# Fitting a helical minibinder to a DUF2867 surface

The site on this DUF2867 domain-containing protein from Pseudomonadota poses a mixed chemical problem. Its helices present a broad, mostly nonpolar surface, while nearby strands and loops carry both acidic and basic side chains. A binder has to cover the oily part and also accommodate polar groups that would otherwise face water.

Target sequence: MNTPTAVAPPAGSRIALRLEGADFHDAWAIDAAEPSLSALGQFLKSARATPRWVDACMTLRNRAVQLVGLKNLGELSGIHPARPDADYRPGERVGIFTLFENTPDEVLLGDRDKHLDVVVSVHCARPAGQPVRVTVTTVVHTKNRLGRLYMLPVRPMHKLIAPSVLRAIGA

Starting minibinder, 64 residues: SAEAAVREWFRISARFYRRFRRLIESGASPEAIHGAAMGFFLFFMLTKDAFFDAADELEREREQ

This is the structural model for those sequences.
């Protein structure tokens, strides 16, 4: 069974250069169901796999979250299904994230502000004669106490969220 | 108010966490758990700026 596995960030990866001083990091790996996709392609596959019913659940359950979520999910429509992966340039928005680096085997995306930086890496290892191994690494650098406060509820949920993001990559 | 917004954000976070835990404990399908995980992730990421705006304002009010 192709199940997400907790791992160390990939050795030699670009995300590994960002680990120093991080308040939080973890990594999860899975074998790619579509090994020909670039690292950005794997990320977009996961993003596009967000079920339409997630939107419906958010809409039905909490009006305040619903309003914020619907507004910002409209921004996710900028993930264009027909756009080639290689056409995305660093600095562009890809859904809710800014693209920091885009190479065929590793993409870095995230968000930076005065309270914290978050960087998510999708890394593809392509050993000869073996499945393509996709590792998603999340790194957070908090910059002040409000950034640390934001992370309080985020930390315990990351164990559940990160492997769930990978599920689409392995399906 | 800024204080109310911050409290509501944490209350919603706790509500999502409890719902998640119940889904796992009830043996919900991997697809349902995946969808709930994405919903929680989107909640955190989509409300981050609004949370920080409210928290910054609350801090300024308390310094007065």
């Amino acid at each position: 069974m192709n199940t997400p596995t907790a791992v160390a960030p990939p050795a030699g990866s670009r995300i590994a250069l960002r680990l120093e001083g991080a308040d939080f990091h973890d990594a999860w790996a899975i074998d790619a169901a579509e090994p020909s996709l670039s690292a950005l392609g794997q990320f977009l596959k996961s993003a596009r796999a967000t079920p339409r019913w997630v939107d419906a659940c958010m809409t039905l359950r909490n009006r305040a979250v619903q309003l914020v979520g619907l507004k910002n999910l409209g921004e996710l429509s900028g993930i264009h299904p027909a756009r080639p992966d290689a056409d995305y340039r660093p600095g562009e928005r890809v859904g809710i994230f800014t693209l920091f680096e885009n190479t065929p085997d590793e993409v870095l995306l995230g968000d930076r502000d005065k309270h914290l930086d978050v960087v998510v890496s999708v890394h593809c290892a392509r050993p000869a004669g073996q499945p393509v191994r996709v590792t998603v690494t999340t790194v957070v650098h908090t910059k002040n106490r409000l950034g640390r406060l934001y992370m309080l509820p985020v930390r315990p949920m990351h164990k559940l969220i990160a492997p769930s993001v990978l599920r689409a990559i392995g399906a | 108010s800024a204080e109310a917004a911050v409290r509501e954000w944490f209350r919603i976070s706790a509500r999502f966490y409890r719902r998640f835990r119940r889904l796992i404990e009830s043996g919900a399908s991997p697809e349902a758990i995946h969808g709930a995980a994405m919903g929680f992730f989107l909640f955190f990421m989509l409300t981050k700026d609004a949370f920080f705006d409210a928290a910054d304002e609350l801090e300024r009010e308390r310094e007065q």

Every structure and outcome here comes from computation, with nothing measured at the bench. Each variant carries mutations in the binder and is compared with the parent sequence, meaning the best design so far.

## Along the target's helices and acidic patch

The first variant is I24V. Binder Ile24, on helix 1, only grazes target Leu160. The variant and the parent sequence are predicted to bind about equally, so the parent stays. Val24 has no persistent contact with the target, and shortening such a marginal side chain probably gives up little.

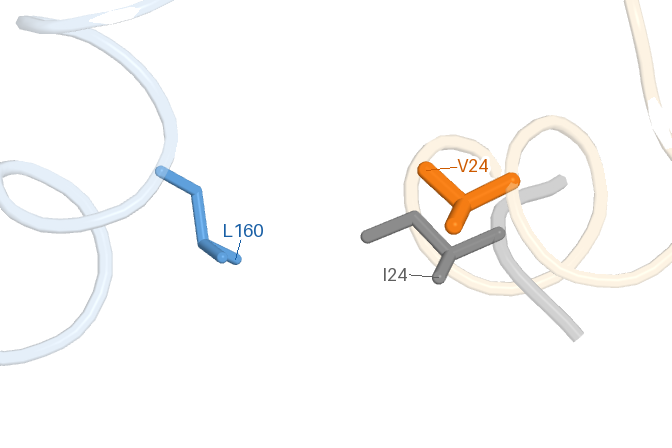
I24V beside target Leu160, with the old side chain in gray, the new one in orange and the target's residues in blue. Throughout, dashed lines are the polar contacts of just the one model drawn; the text follows the consensus of the predictions, so the two can differ.

G35N places a side chain on helix 2, where binder Gly35 just brushes target Trp53. Adding it should make binding little different, and it is not kept. Asn35 does rest against that tryptophan, but the added contact brings no evident benefit.

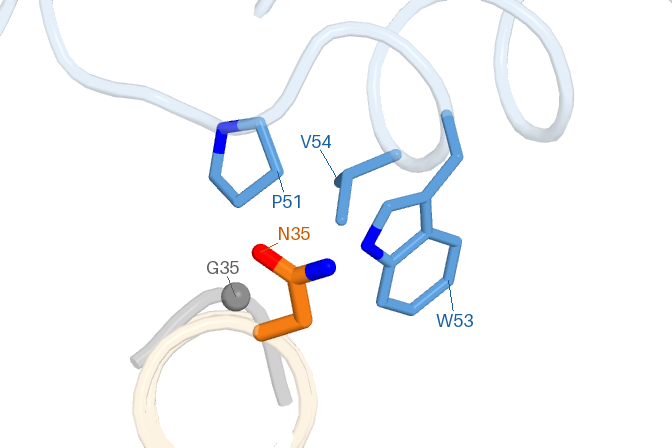
G35N with target Pro51, Trp53 and Val54.

T47F+K48Y changes adjacent residues on helix 2. Binder Thr47 lightly touches target Val68, while binder Lys48 forms salt bridges with target Asp111 and Asp113 and lies against target Tyr150. Predicted affinity falls sharply, and the pair is dropped. The variant has no reliable modelled placement on the target. Losing the positive charge beside the aspartates is a plausible cause, although the bulk of the new phenylalanine could also contribute.

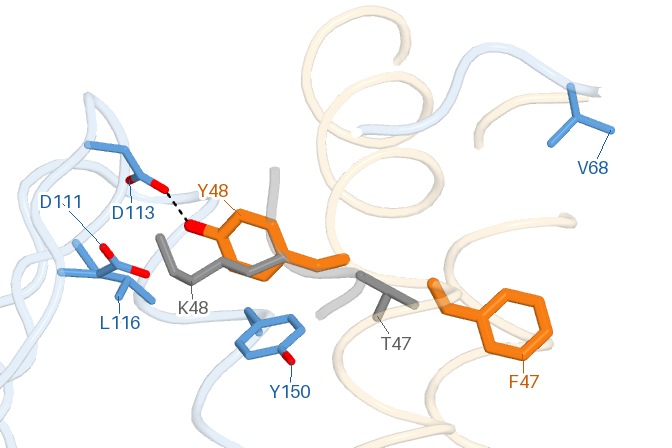
T47F+K48Y with target Val68, Asp111, Asp113, Leu116 and Tyr150.

In L46Y, the outgoing binder Leu46 contacts target Asn72 and Leu73, with a backbone hydrogen bond to the asparagine. The complex is expected to form about as readily as before, and the parent sequence stands. Tyr46 sits against target Leu70, Leu73 and Ile96, and elsewhere binder His34 loses its hydrogen bond to the backbone of target Ser164. The new nonpolar packing may offset the lost hydrogen bonds.

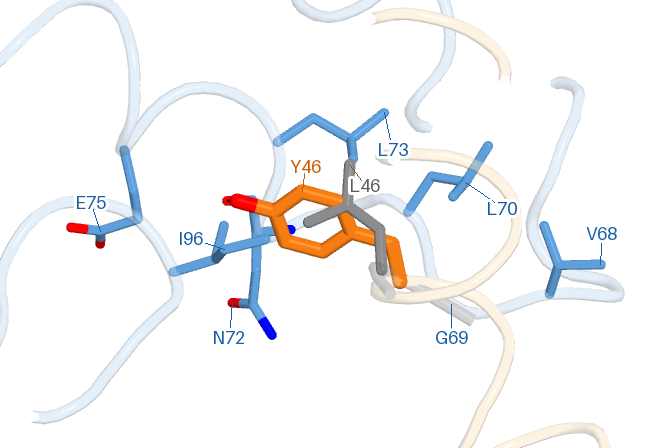
L46Y among target Leu70, Asn72, Leu73 and Ile96.

K48M+F52T replaces the salt-bridging binder Lys48 together with binder Phe52, whose ring nestles among target His115, Leu116, Leu146, Gly147 and Tyr150. Against the parent sequence, this variant is predicted to bind far more weakly, and it is set aside. Its position on the target is too uncertain to assign contacts. Methionine lacks lysine's charge and threonine cannot fill the space of a phenyl ring, so either mutation, or both, could be responsible.

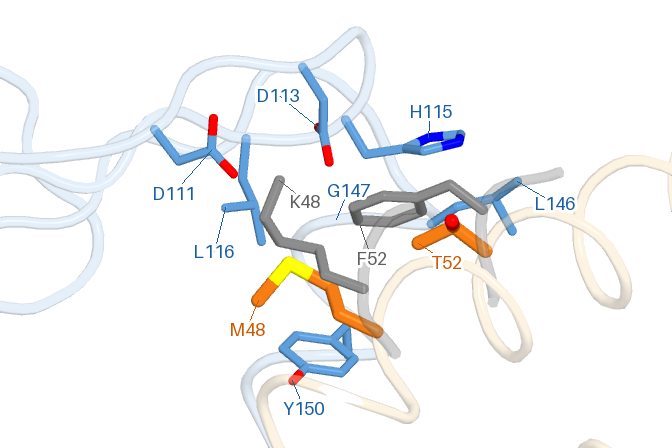
K48M+F52T with target Asp111, Asp113, His115, Leu116, Leu146 and Tyr150.

## The nonpolar center, around target Leu160 and Ile161

F41L acts on helix 2, where binder Phe41 leans on target Ile96 and Phe97. The mutation is predicted to make binding tighter, and this variant becomes the parent sequence. Leu41 itself only skims target Ile161, but binder Phe20 now meets that residue, and binder His34 moves its hydrogen bond from the backbone of target Ser164 to that of target Ser46. A smaller side chain may let the helices settle more favorably.

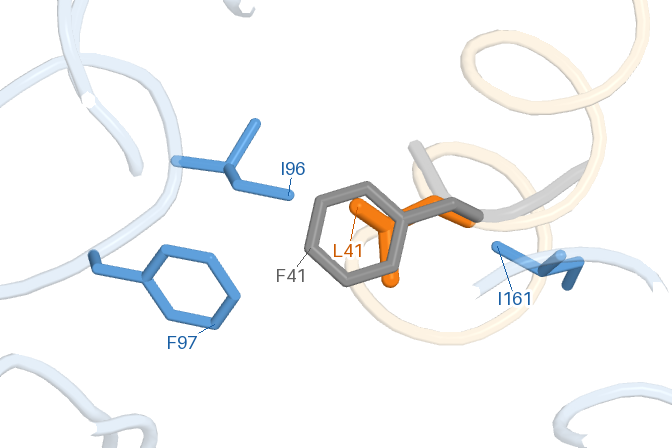
F41L with target Ile96, Phe97 and Ile161.

I24V is now applied to the Leu41 parent, in which binder Ile24 rests against target Leu160. Computed affinity falls, so isoleucine stays. Val24 makes no lasting contact, the newly gained contacts of binder Phe20 and His34 disappear, and binder Asp49 comes near the similarly charged target Asp111. The same truncation probably costs more here because the isoleucine now has real packing to lose.

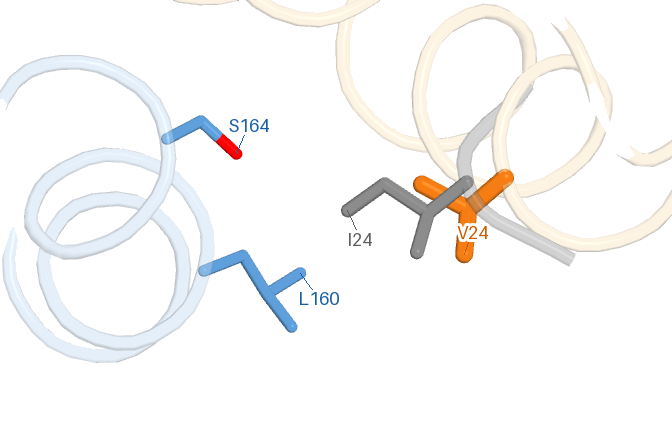
I24V with target Leu160 and Ser164.

R21Y+F40L alters both helices. Binder Arg21 lies along target Leu160, and binder Phe40 covers target Met157 and Ile161. The modelled complex forms less readily, and neither mutation is retained. Leu40 keeps the same partners, but Tyr21 has no stable contact. Binder Ser13 leaves target Pro153, and binder His34 and Met38 leave target Val165, despite gains elsewhere such as binder Glu8 against target Ala64. This suggests a less favorable seating of the binder, which cannot be assigned to either mutation alone.

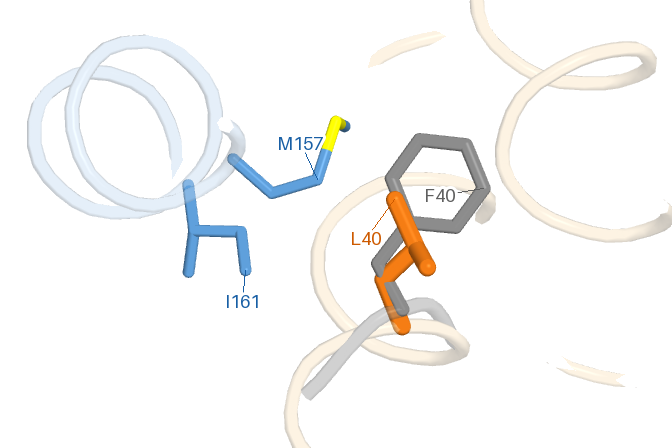
The F40L mutation with target Met157 and Ile161.

## The charged rim and the nonpolar center

D56E lengthens an acidic side chain near the end of helix 2. Binder Asp56 forms a salt bridge with target Lys114, hydrogen-bonds to target His115 and touches target Leu146. The variant is predicted to bind more tightly than the parent sequence and replaces it. Glu56 has the same interactions, so the contacts alone do not explain the gain. Its extra methylene may allow a more comfortable reach.

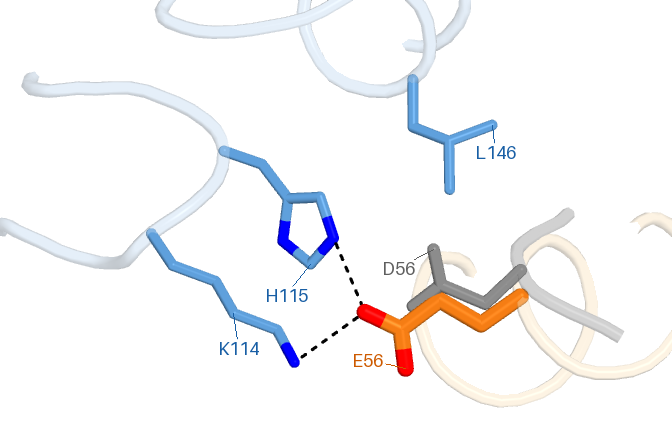
D56E with target Lys114, His115 and Leu146.

F20L+F40A removes a ring from each helix. Binder Phe20 contacts target Leu160 and Ile161, and binder Phe40 contacts target Met157 and Ile161. The pair is expected to tighten binding, and both mutations are carried forward. Leu20 and Ala40 keep those partners, while binder Ile12, Leu41 and Leu46 gain packing against target Asn62, Ile161 and Asn72, respectively. Less bulk in the center may let other positions approach, though the share of each mutation is unknown.

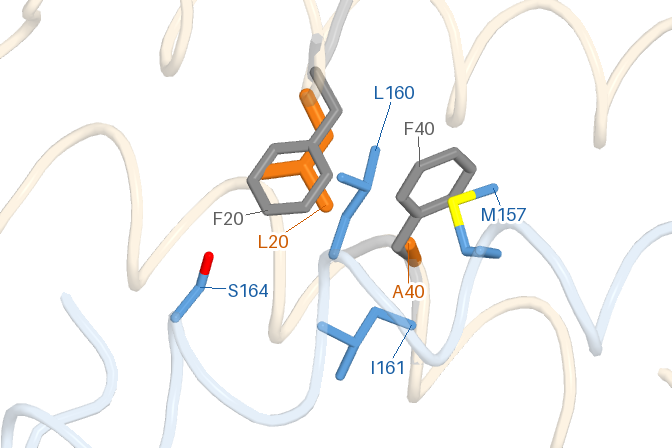
F20L+F40A with target Met157, Leu160, Ile161 and Ser164.

## Helix 1 and the middle of helix 2

I12M changes binder Ile12, which sits against target Asn62. Predicted affinity stays about level, and the parent sequence is unchanged. Met12 makes only glancing contact with target Arg61, suggesting that the isoleucine's packing contributes little by itself.

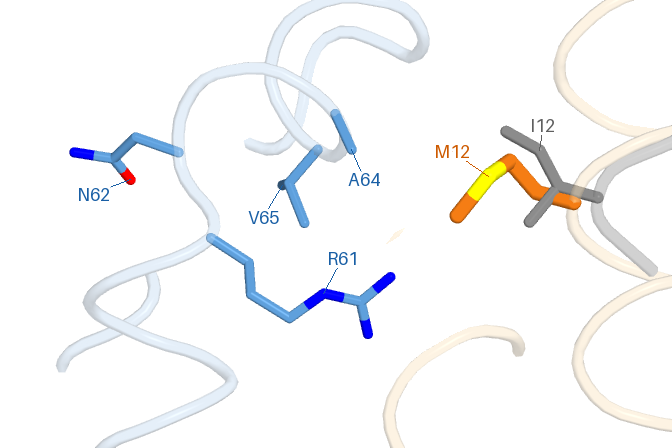
I12M with target Arg61, Asn62, Ala64 and Val65.

I24Q puts an amide where binder Ile24 meets target Leu160. With this mutation the complex is expected to form about as readily, and it is not adopted. Gln24 still lies against the leucine, and it hydrogen-bonds to that residue's backbone and to target Ser164. Unlike valine, glutamine preserves the packing, while its hydrogen bonds may only repay the cost of removing water from the amide.

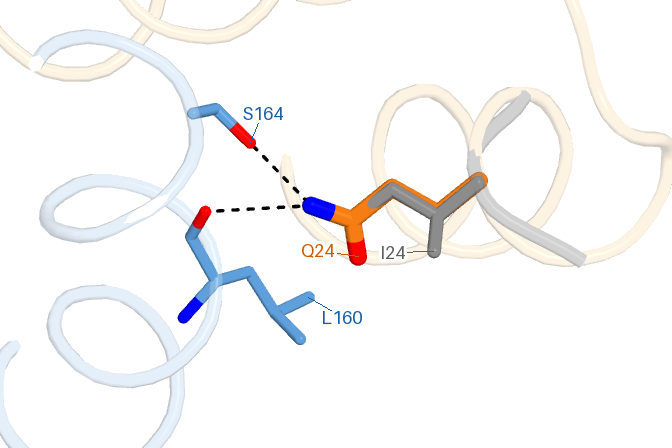
I24Q with target Leu160 and Ser164.

I12R+M45Q makes two nonpolar positions polar. Binder Ile12 touches target Asn62, and binder Met45 lies across target Ile96 and Phe97. Variant and parent are predicted to bind about the same, so the parent remains. Arg12 approaches the like charge of target Arg61, and Gln45 keeps only target Ile96. Among other shifts, binder Lys48 loses its salt bridge to target Asp111. The contacts do not explain why these apparent costs are tolerated.

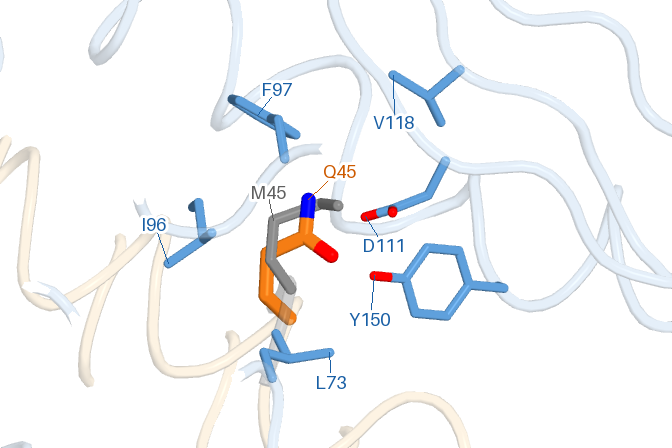
The M45Q mutation with target Leu73, Ile96, Phe97 and Asp111.

R21L replaces binder Arg21, which in this parent scarcely reaches target Leu160. The mutation should leave predicted binding much as it is, and arginine is retained. Leu21 settles against that target leucine, and binder Thr47 picks up target Val65. Extra nonpolar contact seems to be worth little at this position.

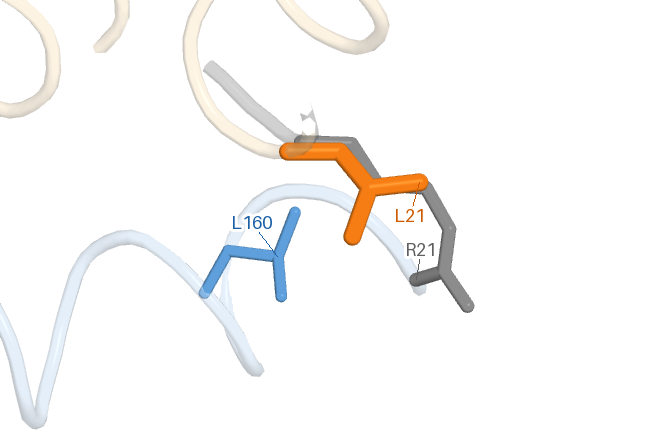
R21L beside target Leu160.

E31L+L46F combines two helix 2 mutations. Binder Glu31 has no consistent target partner, while binder Leu46 contacts target Val68, Asn72 and Ile96. Computed affinity holds roughly level, and the pair is not carried forward. Leu31 reaches target Pro51, and Phe46 meets target Met58, Arg61 and Leu73. Meanwhile binder Ile12, Leu41 and Phe52 lose target Asn62, Ile161 and Leu116, respectively. As with tyrosine at position 46, gains and losses may cancel.

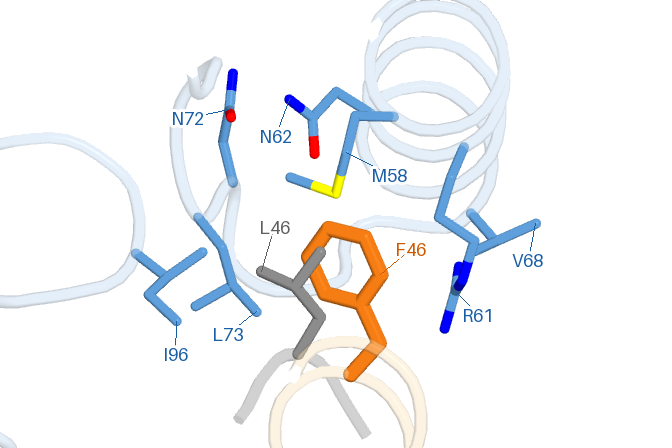
The L46F mutation with target Met58, Arg61, Val68, Asn72, Leu73 and Ile96.

## From target Pro156 to the Lys114 loop

Y17N+R21D changes residues one turn apart on helix 1. Binder Tyr17 spans target Pro156, Met157 and Leu160, and binder Arg21 grazes the last of these. The complex is predicted to form less readily, so the parent sequence is kept. Asn17 holds only target Met157, and Asp21 remains marginal. Binder Phe44 gains target Ile161, but binder Ala40 loses target Met157 and binder Asp49 nears target Asp111. Loss of the tyrosine's broad coverage is a likely cause, although the new negative charge may also matter.

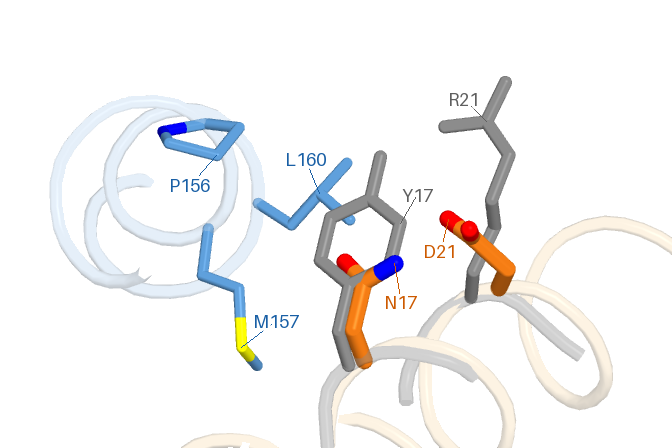
Y17N+R21D with target Pro156, Met157 and Leu160.

E56Q neutralizes binder Glu56, which pairs with target Lys114, hydrogen-bonds to target His115 and touches target Leu146. The variant is predicted to bind about as well as the parent, and glutamate stays. Gln56 retains only the leucine contact. Read alongside D56E, this suggests that length matters more than charge here.

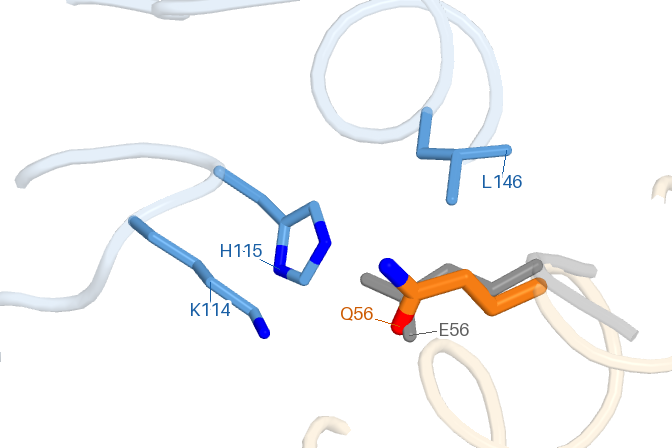
E56Q with target Lys114, His115 and Leu146.

## The whole interface

The best design overall carries F20L+F40A+F41L+D56E. It is predicted to bind far better than the starting sequence, and its interface is modelled with confidence.

Final sequence: SAEAAVREWFRISARFYRRLRRLIESGASPEAIHGAAMGALLFFMLTKDAFFDAAEELEREREQ

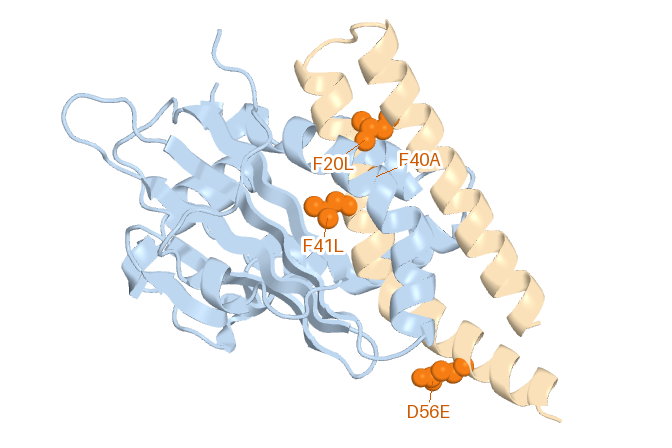
The final complex, with the target in pale blue, the binder in pale orange and the side chains that differ from the start as orange spheres.

The predictions favor a broad nonpolar face with modest bulk at its center. Binder Leu20, Ala40 and Leu41, facing target Met157, Leu160 and Ile161, together do better than phenylalanines. Aromatic residues cover the adjoining surface: binder Tyr17 lies over target Pro156 to Leu160, and binder Phe52 sits among target His115, Leu146 and Tyr150. Binder Trp9, Phe10, Phe44 and Phe51 also line the modelled interface, though no variant tests them.

Among the polar positions, the predictions favor a positive side chain at binder position 48, facing target Asp111 and Asp113, and one with the length of glutamate or glutamine at position 56. Binder position 24 appears to need enough reach to meet target Leu160. Positions 12, 35 and 46 accept the alternatives tried without a predicted gain.

The changes to avoid most are those that remove binder Lys48 along with Thr47 or Phe52, although that evidence comes only from paired mutations. The predictions also disfavor Y17N+R21D, R21Y+F40L, and valine at position 24 once the isoleucine there is seated against the target.